# Variants of a minibinder against a Mammaliicoccus GNAT-family acetyltransferase

Target acetyltransferase: MKEIIREIRINDVENFNHLLDSVINQSEYLLFNPGEHQFSIQHQTSFLEEMITTSNSTIIVAELNDTLIGYVTIQGGKTKRNKHAAKIAMGLLPSFRNKGIGYKLLQETEAWAIRRQLHRLELTVVTENEPAYRLYEKFGFKIEGKKDETLYFNDKYYDEFMMAKIL

Starting 71-residue minibinder: SVLELLDKILDTGNDQAMLEALERYLKEGDIEFVKKILKEEFGLDGVSDDDAYMILFFFALFETPKFVNSS

Backbone model:
């Protein structure tokens, strides 16, 4: 198995939508009905183009056999005071988890961020998602705080770690 | 732009309001509830249906991974 880690391209828009739908449908939330996720390809293409032409924002993808299997979104701040920092989120198809692909996605994310003169990467993760925050810790993210009971779903309250890595 | 609106939503940090909007939309297709939340909780008045859909879809990029094993 040999995956390619790269920046998303406009021509990926359909494959990316399939990836996101798959990641969402594997969620315990059942948050999306597949039929209700249909956006116009033109709108999504325009949005993706805006994202990747912004100097401090992009999407890094993992590709295997012409299929997208994982992603990291990088969304840089939009003001002069915060454009050096970016929020990130990572999604990976279940069958490709625990194979080191998440770490490789983070490696390329950091390399991209350094090239774009970002100084800080940050994320939030629910505290019960131990595999995720252990991966972030292994990559050098540090917990900067914990927010208690910020989320409520499925009759349960969830806490979140706020994590960051200074570049 | 939709990226600017998304940035404001993520910076506000009221993820619970956005998750409630997302859940209501998924269960009932209630885009008007989504626009109400955007106005009342984030001060984003006059958002089109298409932009509200896009905000919701890309908000899921940041929230769904929090609950799934991503390692």
């Amino acid at each position: 198995m040999k995956e390619i880690i790269r920046e998303i391209r406009i021509n990926d828009v359909e494959n990316f939508n399939h990836l996101l739908d798959s990641v969402i449908n594997q969620s315990e939330y059942l948050l999306f009905n597949p039929g209700e996720h249909q956006f116009s390809i033109q709108h999504q293409t325009s949005f993706l183009e805006e994202m990747i032409t912004t100097s401090n924002s992009t999407i890094i993808v993992a590709e295997l056999n012409d299929t997208l299997i994982g992603y990291v979104t990088i969304q840089g701040g939009k003001t002069k005071r915060n454009k050096h920092a970016a929020k990130i989120a990572m999604g990976l198809l279940p069958s490709f988890r625990n194979k080191g692909i998440g770490y490789k996605l983070l490696q390329e994310t950091e390399a991209w961020a350094i090239r774009r003169q970002l100084h800080r990467l940050e994320l939030t993760v629910v505290t019960e998602n131990e595999p995720a925050y252990r991966l972030y810790e292994k990559f050098g993210f540090k917990i900067e705080g914990k927010k208690d009971e910020t989320l409520y779903f499925n009759d349960k309250y969830y806490d979140e770690f706020m994590m960051a890595k200074i570049l | 732009s939709v990226l600017e609106l998304l940035d404001k939503i993520l910076d506000t940090g009221n993820d619970q309001a956005m998750l409630e909007a997302l859940e209501r939309y998924l269960k009932e297709g209630d885009i008007e509830f989504v626009k109400k939340i955007l106005k009342e909780e984030f001060g984003l008045d006059g958002v089109s249906d298409d932009d509200a859909y896009m905000i919701l879809f890309f908000f899921a990029l940041f929230e769904t991974p929090k609950f799934v094993n991503s390692s």

The site combined hydrophobic target residues, including F16, L20, F39 and F47, with strands bearing Y71, T73, Q75 and K87. Binder helix 4 made most of the starting contacts, supported by helices 1 and 2 and the C-terminal tail. None of these binders was made or assayed; all structures and outcomes were computed.

## L61D

Binder L61, in helix 4, lay against target F16, L20, Y71 and T73, and its backbone hydrogen-bonded to Y71. When L61D was applied, predicted binding went down, and the starting design remained the current lead. The variant could not be placed reliably, probably because burying a carboxylate among nonpolar residues is costly.

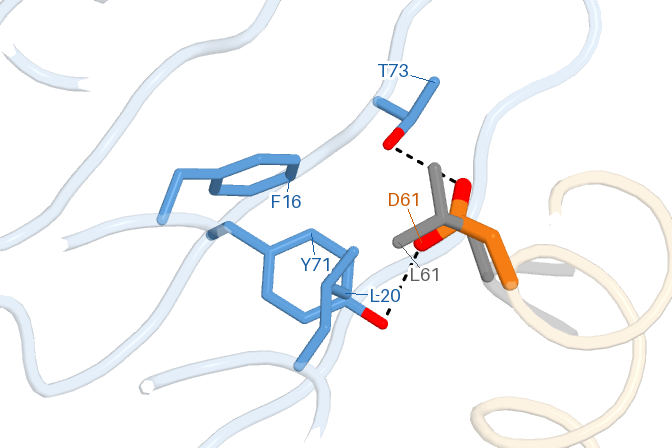
L61D beside target F16, L20, Y71 and T73, with the old side chain gray, the new one orange and target residues blue. These views use one predicted model apiece and draw its polar contacts as dashes; the text goes by what most predictions agree on, which may be fewer bonds.

## V2L and L26F

Binder V2, in helix 1, touched target F47, while L26, in helix 2, touched target L31 and F32. In silico, the pair left affinity about the same and was not kept. L2 still met target F47, F26 shifted to target I24 and L30, and helix 1 lost contacts with target Q75. The larger side chains apparently traded contacts without net benefit.

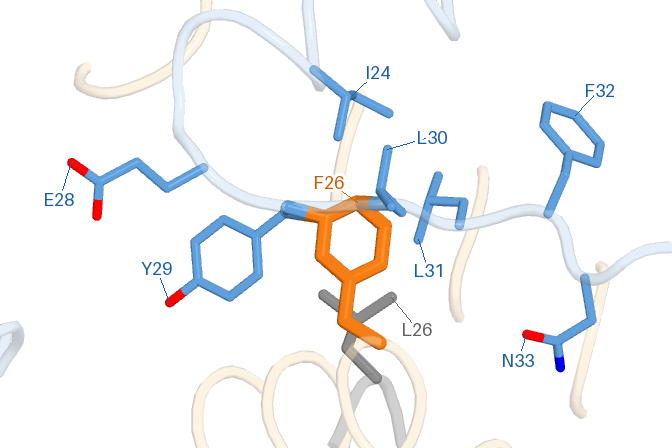
L26F with target I24, L30, L31 and F32.

## L6Y and F62M

Binder L6, in helix 1, rested on target Q75, and F62, in helix 4, covered target T73, K87, I88 and A89. The variant's predicted affinity appeared higher, and it became the current lead. Both new residues kept those partners. Nearby, the helix 1 backbone gained hydrogen bonds to target E50, while binder D11 lost its salt bridge to target K87. Flexible methionine may have fitted the strands better, but neither edit was tried alone.

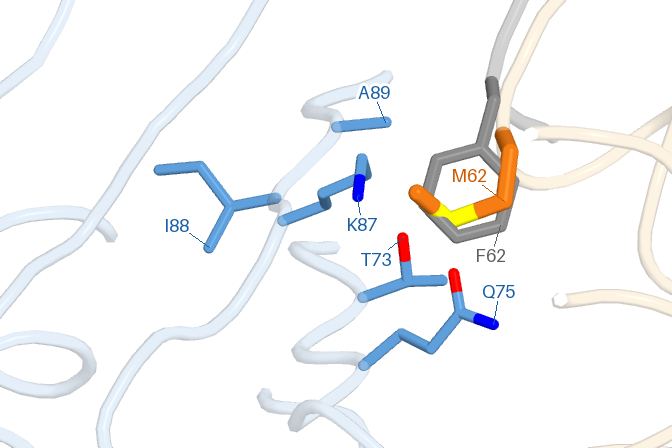
F62M with target T73, K87, I88 and A89.

## N69H

In the binder's tail, N69 hydrogen-bonded through its backbone to target R97. With N69H applied, predicted binding stayed flat, and the edit was dropped. Histidine kept that bond and added one to target E28, perhaps gaining little over bonding with water.

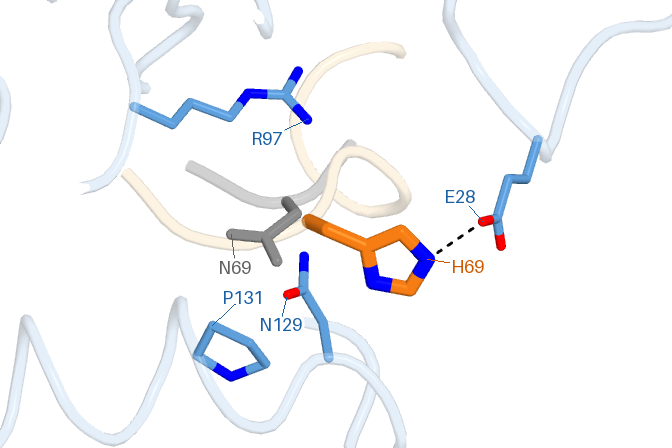
N69H with target E28 and R97.

## L61R and F67Q

Binder L61 sat among target F16, L20, F47, Y71 and T73, and F67, further along helix 4, met target Y29, V126, L151 and F153. In silico, the two edits lowered affinity sharply and were discarded. No dependable binding arrangement emerged. Both put polar groups at largely hydrophobic contacts, so either could have contributed.

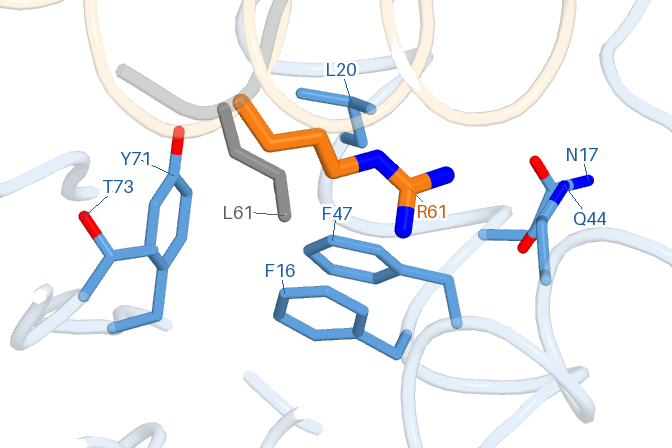
L61R, with the variant overlaid on the earlier design's pose, near target F16, L20, F47 and Y71.

## Y6S and P65M

Binder Y6 touched target Q75, and P65, in helix 4, touched target M90 and G91. Modelled affinity seemed level with that of the current lead, which was retained. S6 had no persistent target contact, whereas M65 additionally reached target V23, and binder D7 and D11 formed salt bridges with target K87. Gains and losses may have cancelled.

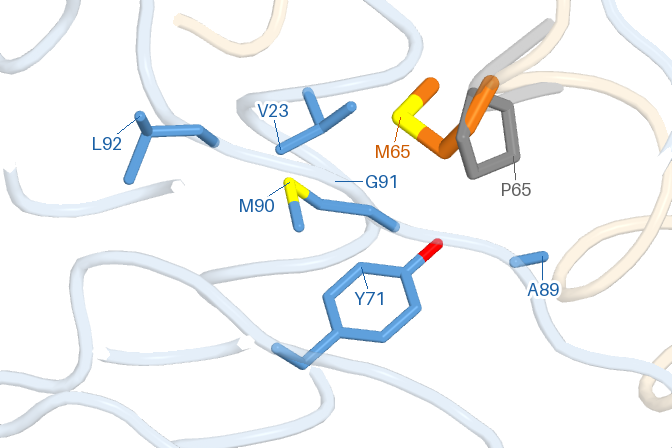
P65M with target V23, M90 and G91.

## L61R

This variant changed only binder L61, the neighbor of target F16, L20, F47, Y71 and T73. When L61R was applied, predicted binding fell steeply, and the edit was rejected. Again the binder had no reliable placement. Arginine alone thus sufficed for a large loss, probably because its long, charged side chain did not suit the nonpolar pocket.

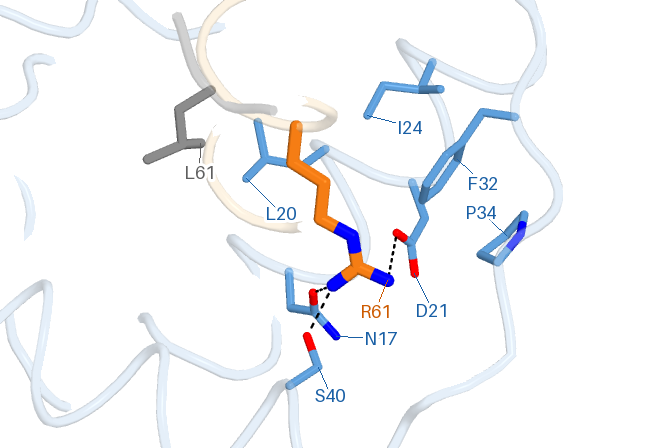
L61R with target N17, L20, D21 and I24.

## Y25Q and E28S

In binder helix 2, Y25 hydrogen-bonded to the target Q38 backbone and leaned on target F39, while binder E28 grazed target H37. In silico, the pair did not appreciably alter affinity and was set aside. Q25 only brushed target H37, and S28 made no lasting contact, suggesting that the original side chains contributed little here.

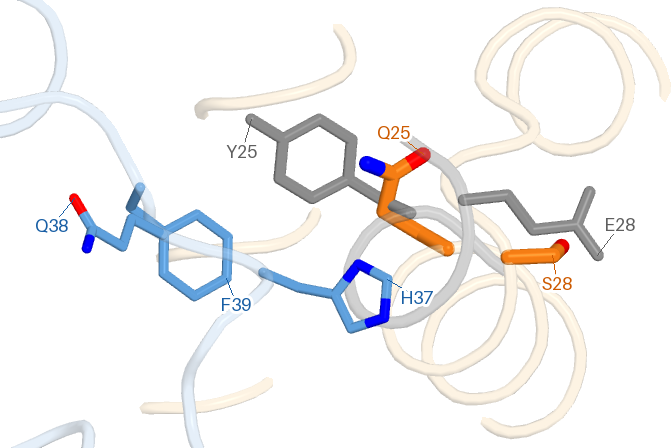
Y25Q and E28S with target H37, Q38 and F39.

## F57Y and S71Q

Binder F57, in helix 4, contacted target F16, L20, F39, Q44 and F47. The terminal S71 hydrogen-bonded to target N98 and touched target P131. The variant's computed affinity looked unchanged, so the current lead stood. Y57 kept the same partners, while Q71 only skimmed target N98. The aromatic ring probably preserved the packing, and the terminal bonds seemed dispensable.

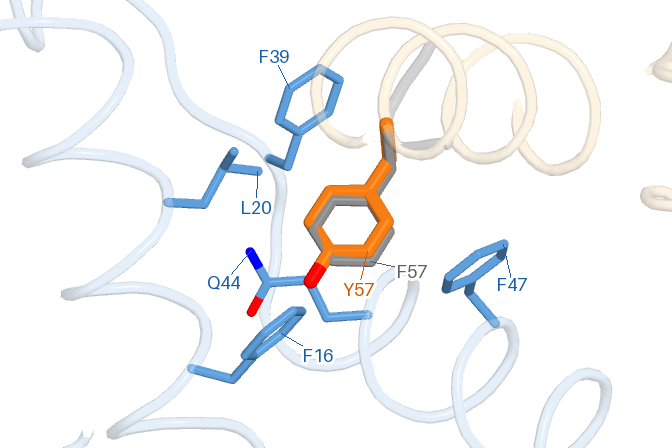
F57Y with target F16, L20, F39, Q44 and F47.

## T64P

Binder T64, late in helix 4, lay against target I24. With T64P in place, predicted binding held steady, and the edit was not adopted. Proline met target Y29 instead, and binder P65 lost contact with target G91. Proline often disrupts helices, but may have been tolerated here because it sat near the helix end.

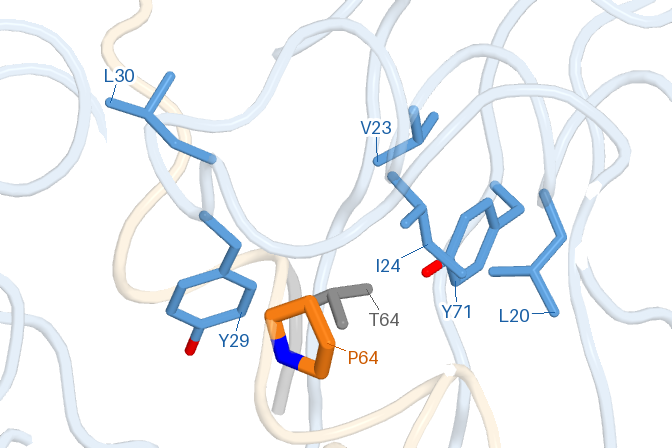
T64P with target I24 and Y29.

## A60K

Binder A60, in helix 4, touched target L20 and F39. In silico, A60K made little difference to affinity and was not carried forward. Lysine formed a salt bridge with target D21 and lay along target I24 and F39. The cost of desolvating and ordering its side chain may have offset the charge pairing.

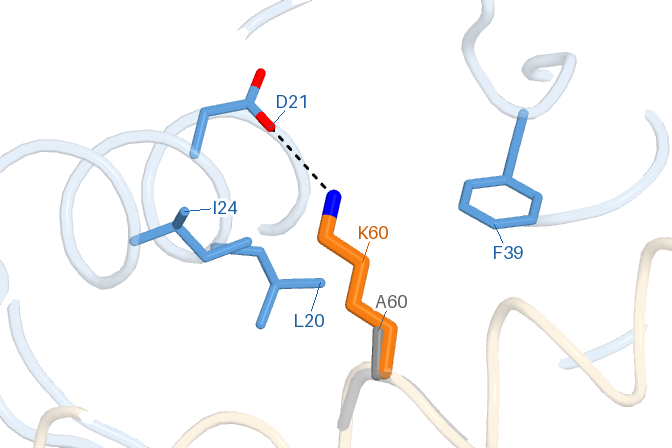
A60K with target L20, D21, I24 and F39.

## Y53N

Binder Y53, early in helix 4, rested against target H43. The Y53N variant's predicted affinity appeared higher, making it the current lead. Asparagine still touched target H43. Farther away, binder V68 gained contact with target Q26 and lost a backbone hydrogen bond to target N129. These contacts did not explain the improvement.

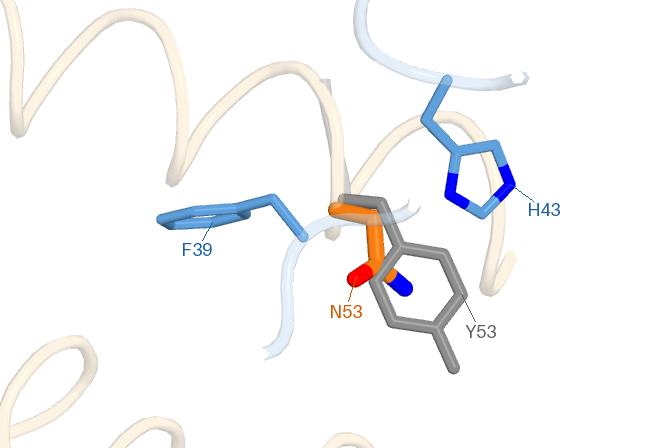
Y53N with target F39 and H43.

## V68R

Binder V68, in the tail, nestled against target V23, Q26, S27 and R97. When V68R was applied, predicted binding went down, so valine stayed. Arginine made only glancing contact with target E28 and N129, and binder T64 lost target I24. The long, charged side chain probably could not occupy the space that suited compact valine.

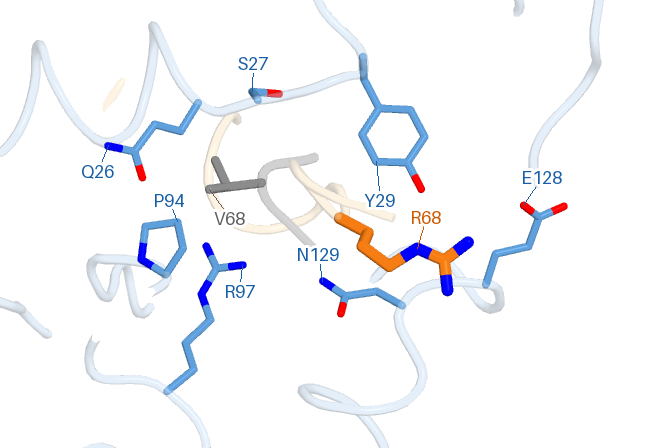
V68R with target Q26, S27, R97 and N129.

## L56V

Binder L56, in helix 4, contacted target F39. In silico, L56V raised affinity, and this variant became the current lead. Valine kept the F39 contact, while in helix 1 binder Y6 gained target F47 and binder D7 gained target G77, at the expense of other contacts. The shorter side chain may have let the binder settle differently, although the link was indirect.

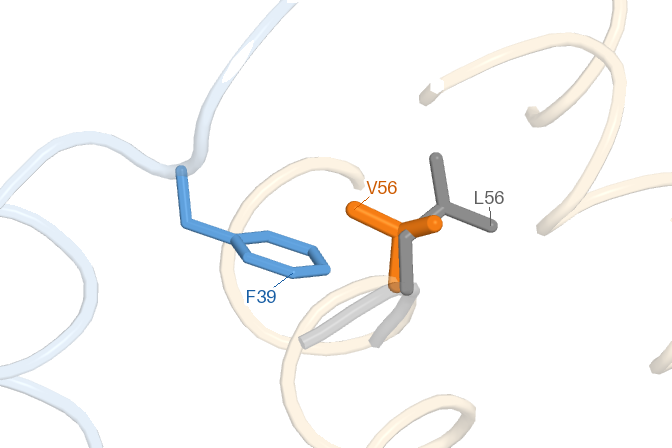
L56V with target F39.

## Y6T and N53Y

Binder Y6 now lay on target F47, and N53, which N53Y returned to tyrosine, touched target H43. The variant's modelled affinity seemed far higher, and it took over as the current lead. T6 hydrogen-bonded to target Q75, and Y53 kept the H43 contact. Binder V2 and L3 gained target F47, and the binder G13 backbone bonded to target K147. Threonine may have made room for helix 1 to reseat, but its effect was not separated from that of the reversion.

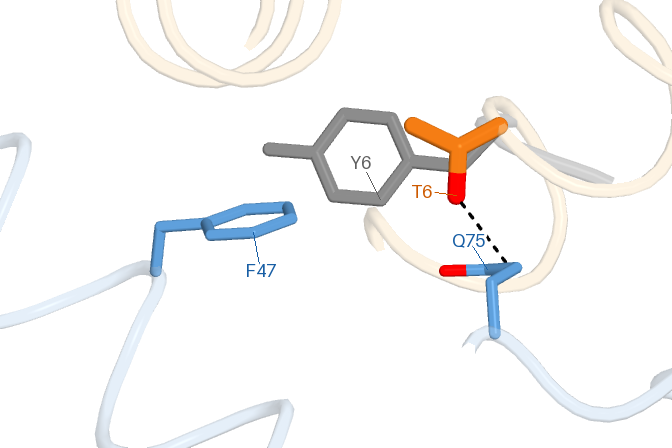
Y6T with target F47 and Q75.

## Y25L and L61Y

Binder Y25 bonded to the target Q38 backbone and touched target F39, while L61 contacted target F16, L20 and Y71. With both edits applied, predicted binding dropped greatly, and neither was kept. L25 had no stable target contact. Y61 retained the backbone bond to target Y71 but lost packing against F16 and Y71, lying on target L20 and I24. Since Y25Q had been tolerated in an earlier pair, the bulky, hydroxyl-bearing ring at position 61 was the likelier cause, though it was not isolated.

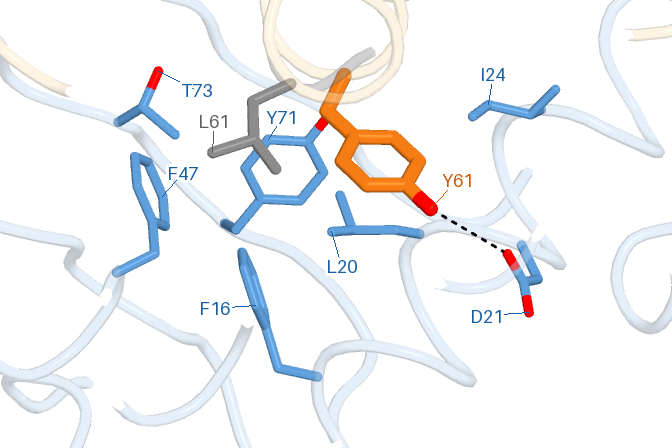
L61Y with target F16, L20, I24 and Y71.

## D7N and L61F

Binder D7, in helix 1, touched target G77 and K78 and hydrogen-bonded to the K78 backbone and target N82. Binder L61 again sat against target F16, L20 and Y71. In silico, the pair lowered affinity, leaving the current lead in place. N7 touched only target K78, without those hydrogen bonds, whereas F61 kept leucine's partners and added target F47 and T73. The lost bonds, crowding by the ring, or both could have been responsible.

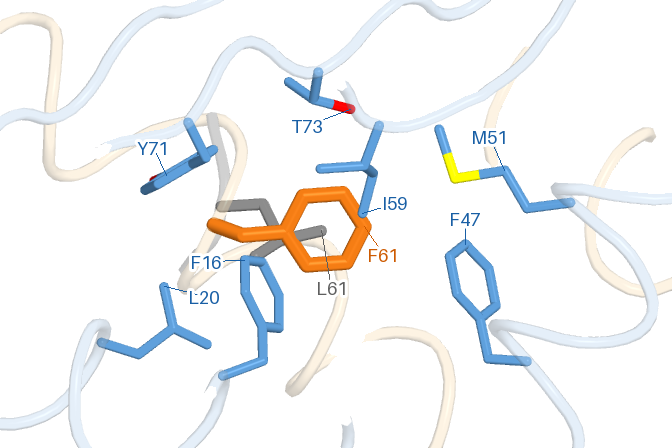
L61F with target F16, L20, F47, Y71 and T73.

## The design with L6T, L56V and F62M

The best design overall was the Y6T and N53Y variant: SVLELTDKILDTGNDQAMLEALERYLKEGDIEFVKKILKEEFGLDGVSDDDAYMIVFFFALMETPKFVNSS

It differed from the start by L6T, L56V and F62M and was predicted to bind far better, with a confidently modelled interface.

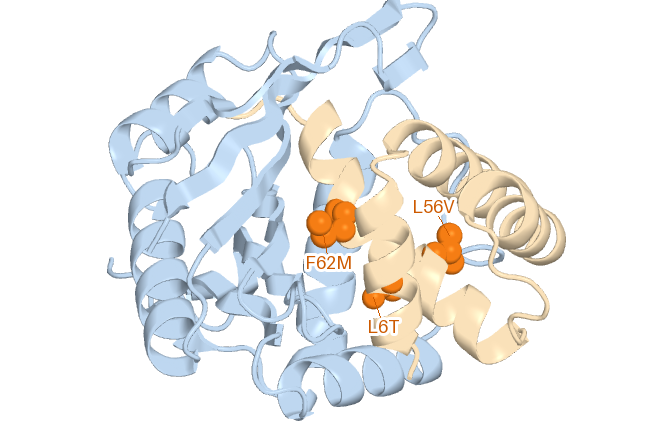
The whole final complex, with the target pale blue, the binder pale orange and the side chains changed by L6T, L56V and F62M as orange spheres.

## What the predictions favored

The predictions favored a hydrophobic face on binder helix 4, with leucine at position 61 against target F16, L20 and Y71. Either charge there was unfavorable on its own, and both pairs containing an aromatic replacement also fared worse. Around it, the best design placed an aromatic ring at 57 by target F47, a compact valine at 56 on target F39, and methionine at 62 on target T73 and A89. Binder F67 covered target F153 and Y158, and valine was preferred to arginine at 68.

In helix 1, the favored arrangement had nonpolar V2 and L3 on target F47, a small, polar T6 bonded to target Q75, and D7 bonded to target K78 and N82. The evidence for binder positions 6, 7, 62 and 67 came only from paired edits, and the preference at 53 remained unresolved. Added polar bonds at 60 and 69 brought no predicted gain. Above all, the predictions favored keeping charge out of the pocket around binder L61.